Changes to a nanobody against a Stappiaceae surface antigen domain

The target is a surface antigen domain-containing protein from Stappiaceae: MSVQDTLVSLQEPAAAETRKPASKLQASDKYRAESTLQAALEKSVSGKDRSWRNPSSGASGTITPLKTWKNTSGDFCRSYRERIKLADGRMISRRGVACRTADAVWKAA

The starting nanobody is: QLQLVESGGGLVQAGGSMRLSCAASRNFIFYVMGWHRQAPGKQRELVAKITNRKTYAADSVKGRFTISRDNTKNTVYLQMNSLKVEDTAVYYCAAESFVFREPYWGQGTQVTVSS

Modelled complex:
């Protein structure tokens, strides 16, 4: 199960004339979302959002840090809300939790 | 778009050395970078991984393989020493974000170790 299903198959897509609006995040969206999430968790106070927009795909997203606490190992953790507008216009809202590692990079709990 | 391109594979005699490179199209500081390999008829397995501060190598290659990175070139390396026939595989560069955990894969480079 690959992240990018561009493997050669018996039924090759006619990408140029059959492009459909994206119904999920593309790889370039995910890179922007990851960078934005890391910046929001590291730099934003709770309630202050940080956004990204991918002009190539038409997708956008917003990260809002919510609660900050220290876990039993002494690591700082934060909950957050993520809102994503997909290229086809659909909206996704979800919540997550991540904890700060010694590398100053936040990792999903 | 984080694109990964492997290079450096080829044919090498047992006991020899080889260095693989993985060039990333953008910085990867928020990603665990790694090398995986898949031998014919086997499942893909983790070989080594590196974060900003830490490295890991699988027990089967520990002491023989070293992963490293050059952030200025957006490149990850796998130095393979004391190669064995059982190291023969396609080697894939991978990037896995710390939060979303969805991996990005390169196309792979073949390493063939002959006795």
């Amino acid at each position: 199960m690959s992240v990018q299903d561009t493997l050669v198959s018996l039924q090759e897509p006619a990408a140029a004339e059959t492009r459909k609006p994206a119904s999920k995040l593309q790889a370039s969206d995910k890179y922007r979302a990851e960078s934005t999430l890391q910046a929001a968790l590291e730099k934003s106070v709770s309630g202050k959002d940080r956004s990204w927009r991918n002009p190539s795909s038409g997708a956008s997203g917003t990260i809002t840090p919510l609660k900050t606490w220290k876990n039993t190992s002494g690591d700082f953790c934060r909950s957050y809300r993520e809102r994503i507008k997909l290229a086809d216009g659909r909206m996704i809202s979800r919540r997550g939790v991540a904890c700060r590692t010694a590398d100053a990079v936040w990792k999903a709990a | 778009q984080l694109q990964l391109v492997e290079s450096g594979g080829g044919l090498v005699q047992a006991g020899g050395s080889m260095r693989l490179s993985c060039a990333a199209s953008r910085n990867f500081i928020f990603y665990v970078m790694g090398w995986h390999r898949q031998a014919p008829g086997k499942q893909r397995e983790l070989v080594a991984k590196i974060t900003n501060r830490k490295t890991y190598a699988a027990d089967s290659v520990k002491g023989r393989f070293t992963i490293s990175r050059d952030n200025t070139k957006n490149t990850v390396y796998l130095q393979m020493n004391s190669l064995k026939v059982e190291d023969t595989a396609v080697y894939y560069c991978a990037a896995e974000s710390f939060v979303f955990r969805e991996p990005y894969w390169g196309q792979g480079t073949q390493v063939t170790v002959s006795s």

The site combines a target helix, carrying Ala27, Lys30, Tyr31, Glu34 and Leu37, with a strand running through Val105 to Ala108. The binder's CDR3 reaches both, its CDR1 lies mainly against the helix, and its CDR2 meets the target loop at Ala102 and Asp103. Numbering is sequential along each chain rather than by an antibody scheme. All structures and binding outcomes here are computed, not measured. Each variant is made from, and compared with, the best design so far, the incumbent.

1. Leucine goes in place of binder Glu102, a CDR3 residue that lies against target Lys30 and forms a salt bridge with it. This variant is predicted to bind worse, and the starting design remains the incumbent. No reliable pose emerges, so there are no new contacts to read. The likely cost is the charge pair, which leucine cannot make.

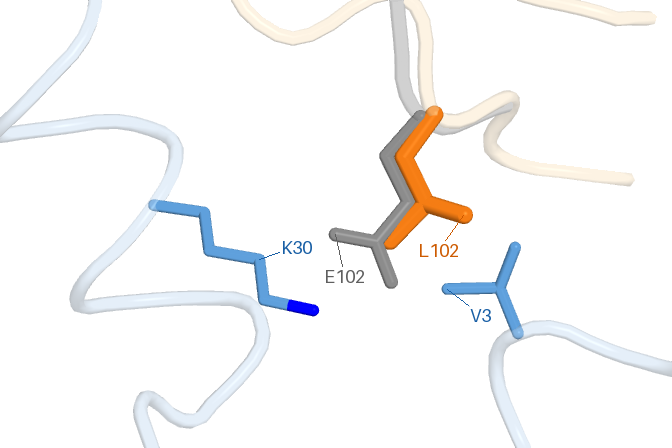
Leucine (orange) in place of binder Glu102 (gray), with target Val3 and Lys30 in blue. Here and below, any dashes link polar atoms that lie close in one sampled model; the description keeps to bonds found in a majority of the models.

2. The change is tryptophan in place of binder Tyr104, which rests on target Ala27 at the end of CDR3. Set against the incumbent, the variant's modelled binding is inferior, and tyrosine stays. Its placement on the target is uncertain; perhaps the larger indole fits poorly beside the helix, or the hydroxyl is missed.

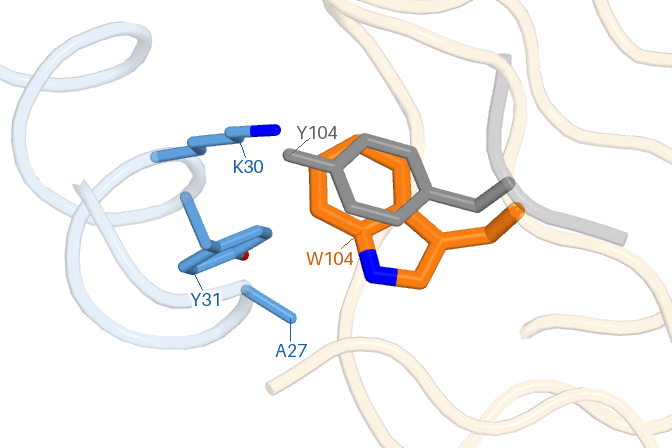
Tryptophan in place of binder Tyr104, with target Ala27, Lys30 and Tyr31.

3. Phenylalanine goes in place of binder Val99, which touches target Leu37 and Lys107 from within CDR3. Applied to the incumbent, the change is predicted to favor binding and is carried forward. The ring keeps those partners and adds target Glu34, Tyr80, Ala98, Trp106 and Ala108, suggesting that it fills a largely hydrophobic hollow between helix and sheet. That apparently outweighs losses nearby, including the backbone hydrogen bond from binder Phe98 to target Ala108. Binder Phe100 meanwhile trades target Glu82 for Lys30.

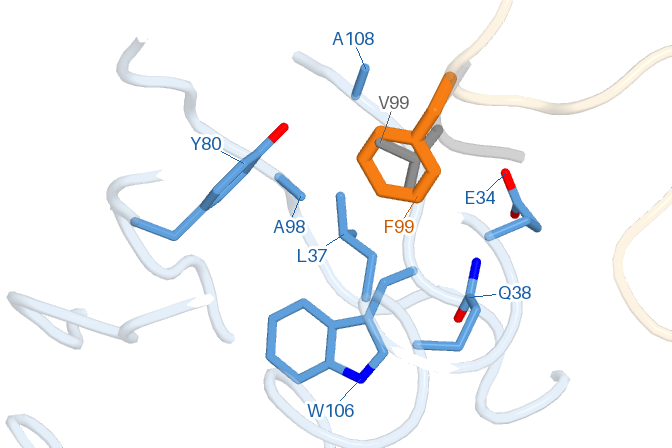
Phenylalanine in place of binder Val99, with target Leu37, Tyr80, Ala98, Trp106 and Ala108.

4. This variant has histidine in place of binder Phe100, whose ring sits against target Leu25, Lys30, Ala33 and Glu34. There is reason to expect much weaker binding, and the change is dropped. No dependable pose is found. Histidine is smaller and more polar, and probably covers the nonpolar parts of these residues less well.

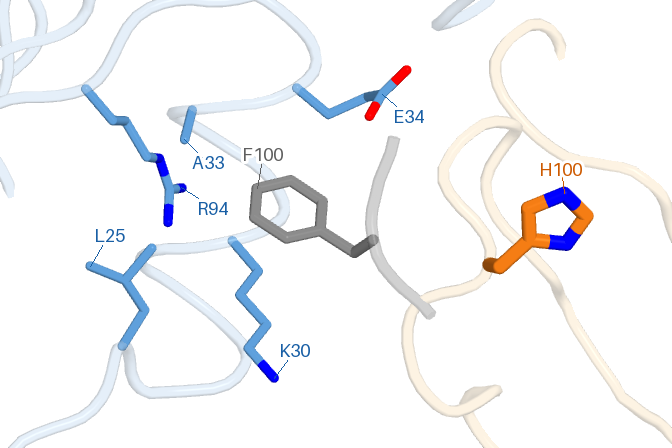
Histidine in place of binder Phe100, overlaid on the earlier pose, with target Leu25, Lys30, Ala33 and Glu34.

5. Tryptophan goes in place of binder Phe99, which is surrounded by target Glu34, Leu37, Tyr80, Ala98 and Trp106 through Ala108. For this variant the computed binding is far worse, so phenylalanine stays. The complex is too uncertain to interpret, but a hollow that suits phenylalanine better than valine may still be too tight for an indole.

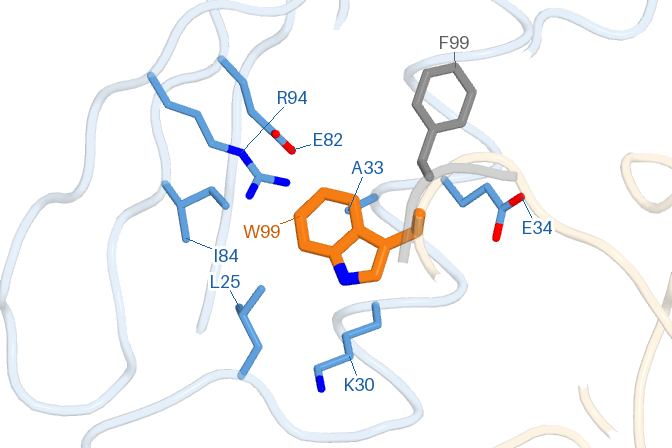
Tryptophan in place of binder Phe99, with target Leu25, Ala33, Glu82, Ile84 and Arg94.

6. The change is histidine in place of binder Pro103, a CDR3 residue that touches target Val3 in the starting design but has no consistent partner in the incumbent. By comparison, the variant's predicted binding is far inferior, and it is set aside. It has no trustworthy pose, and direct contacts do not explain the loss. Proline restricts the backbone, so it may hold the loop in shape.

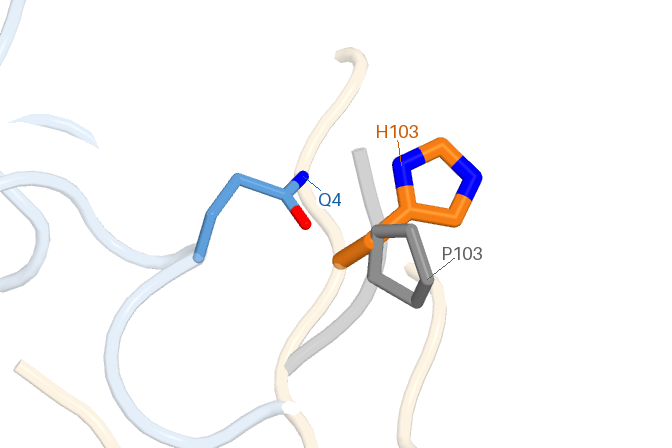
Histidine in place of binder Pro103, overlaid on the earlier pose, with target Gln4.

7. Leucine goes in place of binder Phe98, which lies across Val105 and Lys107 of the target strand. In the model this change disfavors binding, and it is not kept. Leucine still touches target Lys107 and makes a backbone hydrogen bond to Glu34, but it loses Val105, while binder Phe100 stops packing against target Glu34. A branched aliphatic side chain probably covers the strand less well than a flat ring.

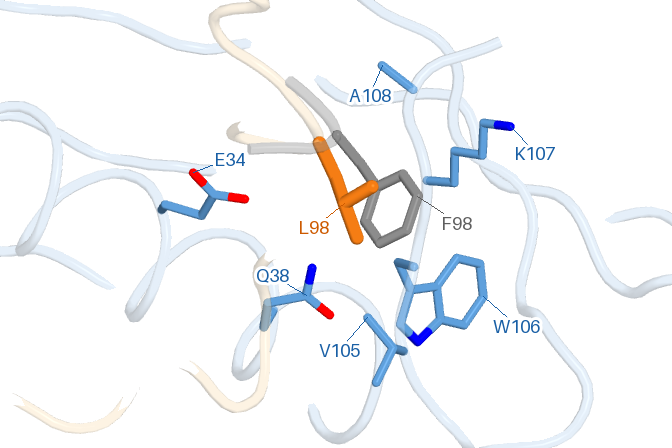
Leucine in place of binder Phe98, with target Glu34, Val105 and Lys107.

8. This variant has alanine in place of binder Pro103, still without a steady target contact. Binding is expected to be much weaker, and proline stays. The variant cannot be placed with confidence. Since small alanine and bulkier histidine both fare badly, loss of proline's backbone constraint is a likelier cause than crowding.

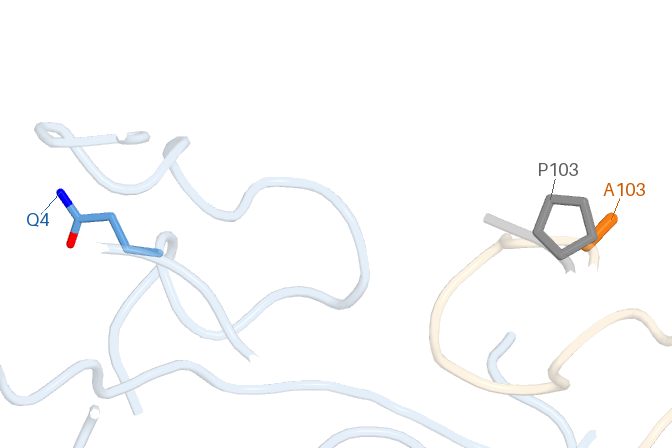
Alanine in place of binder Pro103, with target Gln4.

9. Valine goes in place of binder Tyr104, which in the incumbent rests on target Ala27 and hydrogen-bonds to the backbone of target Ala27 and Tyr31. The variant is predicted to bind far worse and is discarded. Its pose is unresolved. Valine is much shorter, and neither it nor tryptophan has a hydroxyl, so this position seems to need tyrosine's combination of reach and hydrogen bonding.

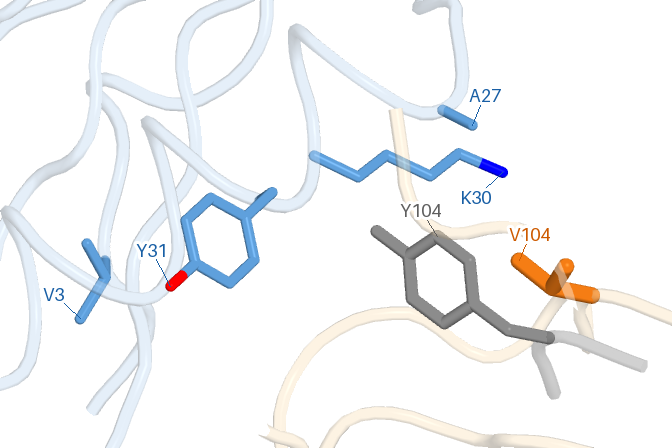
Valine in place of binder Tyr104, with target Val3, Ala27, Lys30 and Tyr31.

10. The change is tryptophan in place of binder Phe98, the ring over target Val105 and Lys107. Against the incumbent its computed binding is superior, and this variant takes over. Tryptophan keeps only target Lys107, so the contacts alone do not explain the gain. Leucine also gives up Val105, with the opposite result; the difference may be the broad aromatic face that an indole offers to a lysine.

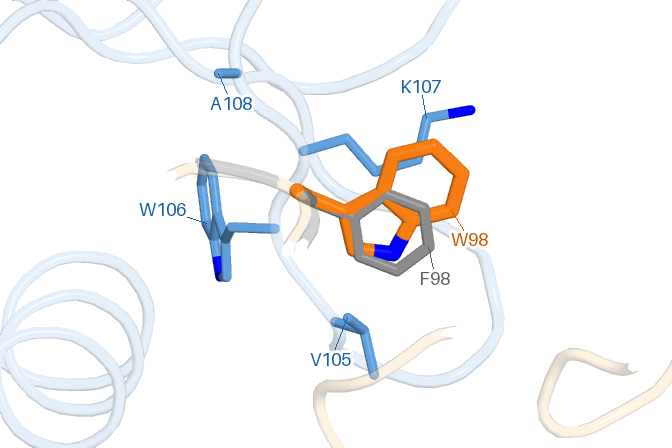
Tryptophan in place of binder Phe98, with target Val105, Trp106, Lys107 and Ala108.

11. With Trp98 now beside it, the binder receives tryptophan in place of Phe99, which contacts target Leu37, Tyr80, Ala98 and Trp106 through Ala108. The change is predicted to disfavor binding strongly, and the incumbent stands. Again there is no credible pose. The same result with either neighbor supports the idea of a size limit in this hollow.

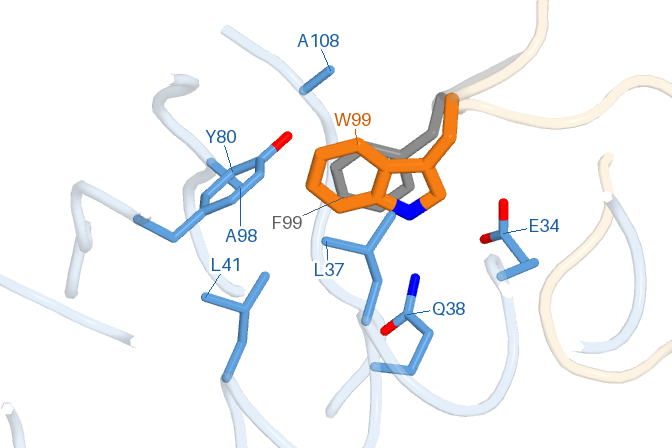
Tryptophan in place of binder Phe99, overlaid on the earlier pose, with target Leu37, Leu41, Tyr80 and Ala98.

12. In CDR1, methionine goes in place of binder Asn27, whose backbone hydrogen-bonds to target Tyr31. There is reason to expect far weaker binding, so asparagine is retained. No clear binding mode emerges, and the old contact is little explanation, since methionine has the same backbone groups. Asparagine may support a local turn that presents them to the target.

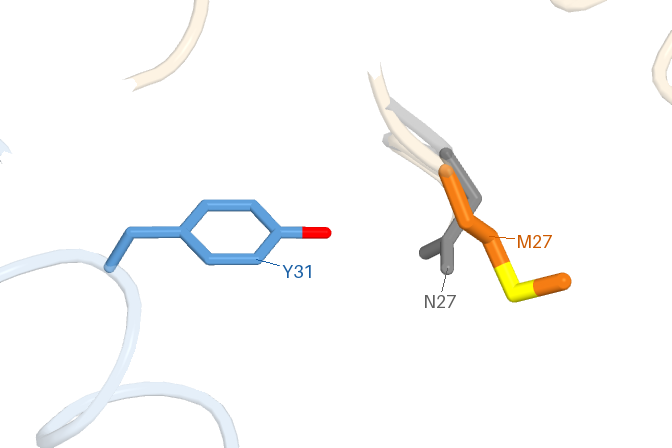
Methionine in place of binder Asn27, overlaid on the earlier pose, with target Tyr31.

13. This variant has glycine in place of binder Ser97, a CDR3 residue that hydrogen-bonds to target Glu34. The modelled interface binds better, and the variant becomes the incumbent. Glycine only grazes Glu34, and the other effects are scattered: binder Leu2 meets target Ala27, binder Phe28 meets target Tyr31, binder Phe99 leaves target Lys107, and binder Arg26 nears the like-charged target Arg32. Glycine's small size or backbone freedom may let the loop settle well enough to repay the lost bond.

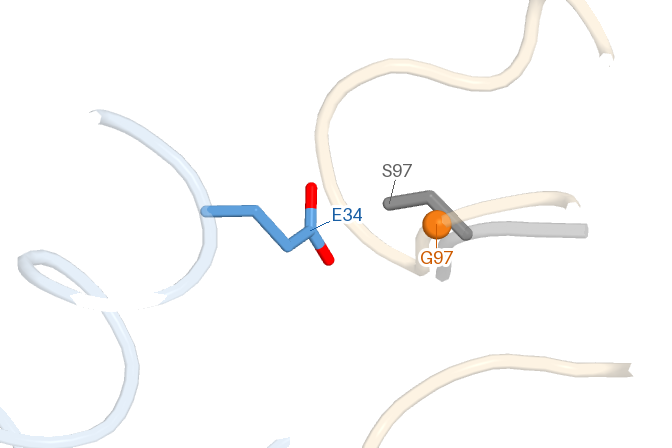
Glycine in place of binder Ser97, with target Glu34.

14. In CDR2, glycine goes in place of binder Asn52, which leans on target Asp103. The variant's predicted binding is practically indistinguishable from the incumbent's, and asparagine stays. Glycine makes only a glancing contact with Asp103, which suggests that the side chain here contributes little.

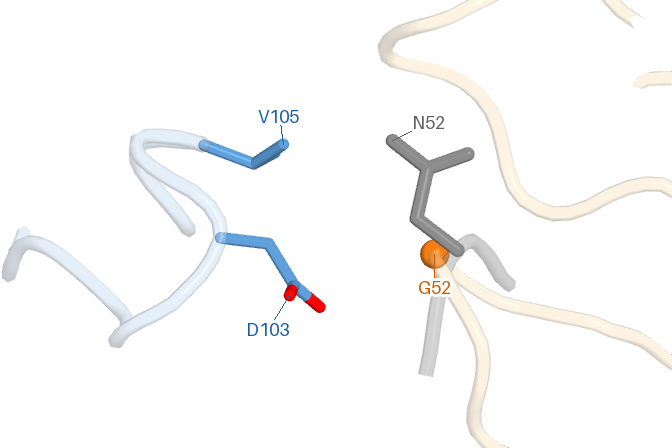
Glycine in place of binder Asn52, with target Asp103 and Val105.

15. The change is tyrosine in place of binder Phe100, which now touches target Leu25, Lys30, Ala33 and Arg94 and makes a backbone hydrogen bond to Glu34. Applied to the incumbent, it favors binding in the model and is kept. Tyrosine preserves the contacts with target Leu25, Lys30, Ala33 and Glu34, adds Leu37, and hydrogen-bonds to Glu82 and Arg94. The hydroxyl probably accounts for the gain by engaging polar groups at the edge of the patch. The recently gained contacts of binder Leu2 and Phe28 disappear, as does the close approach of the arginines.

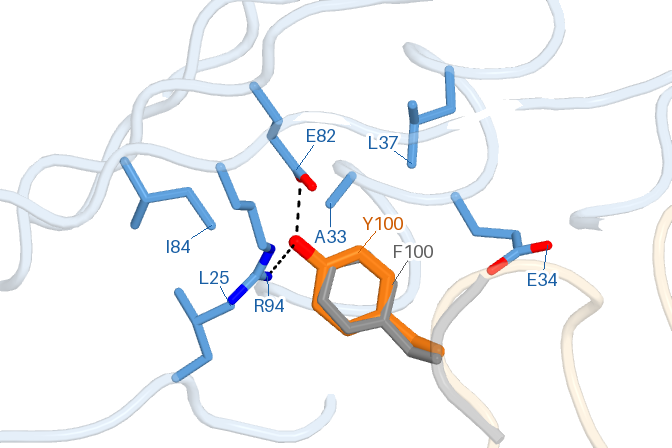
Tyrosine in place of binder Phe100, with target Leu25, Ala33, Leu37, Glu82 and Arg94.

16. Aspartate goes in place of binder Tyr100, which lies against target Leu25, Lys30, Ala33 and Leu37 and hydrogen-bonds to Glu82, Arg94 and, through its backbone, Glu34. Much weaker binding is expected, and tyrosine remains. No reliable pose is obtained. Aspartate is probably too short to replace the ring, and it brings a negative charge toward nonpolar surface and the target's Glu34 and Glu82.

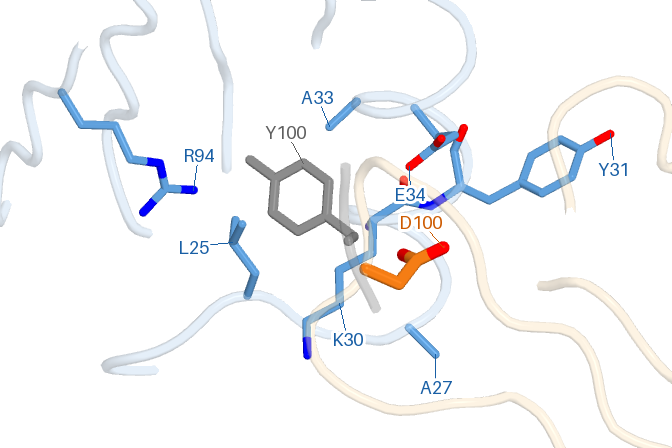
Aspartate in place of binder Tyr100, overlaid on the earlier pose, with target Leu25, Lys30, Glu34 and Arg94.

The best design overall is variant 15, which carries Gly97, Trp98, Phe99 and Tyr100 in CDR3. It is predicted to bind far better than the starting nanobody, and its interface is modelled with confidence.

Its sequence is: QLQLVESGGGLVQAGGSMRLSCAASRNFIFYVMGWHRQAPGKQRELVAKITNRKTYAADSVKGRFTISRDNTKNTVYLQMNSLKVEDTAVYYCAAEGWFYREPYWGQGTQVTVSS

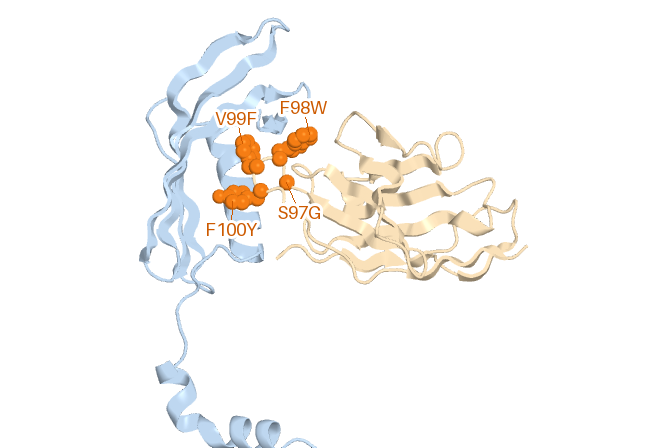
The final complex, with the target in pale blue, the binder in pale orange and the side chains that differ from the start as orange spheres.

Against this target, the predictions favor a run of aromatic residues in CDR3, each matched to its surroundings. Binder position 98 does best with tryptophan against target Lys107. Position 99 prefers phenylalanine, seated among target Leu37, Leu41, Tyr80, Ala98, Trp106 and Ala108. Position 100 prefers tyrosine, with its ring on the helix and its hydroxyl reaching target Glu82 and Arg94. In the final model the backbone of this run hydrogen-bonds to target Glu34, and glycine is favored over serine just before it, at 97.

Around that core, the predictions favor keeping binder Glu102 for its salt bridge to target Lys30, binder Tyr104 for its hydrogen bonds to the helix backbone, and binder Pro103 and Asn27, probably for loop shape. The side chain of binder Asn52 appears dispensable. They argue against leucine at 98, tryptophan at 99, and smaller polar or charged residues at 100, and against assuming that a residue is free to change because its side chain makes little contact with the target.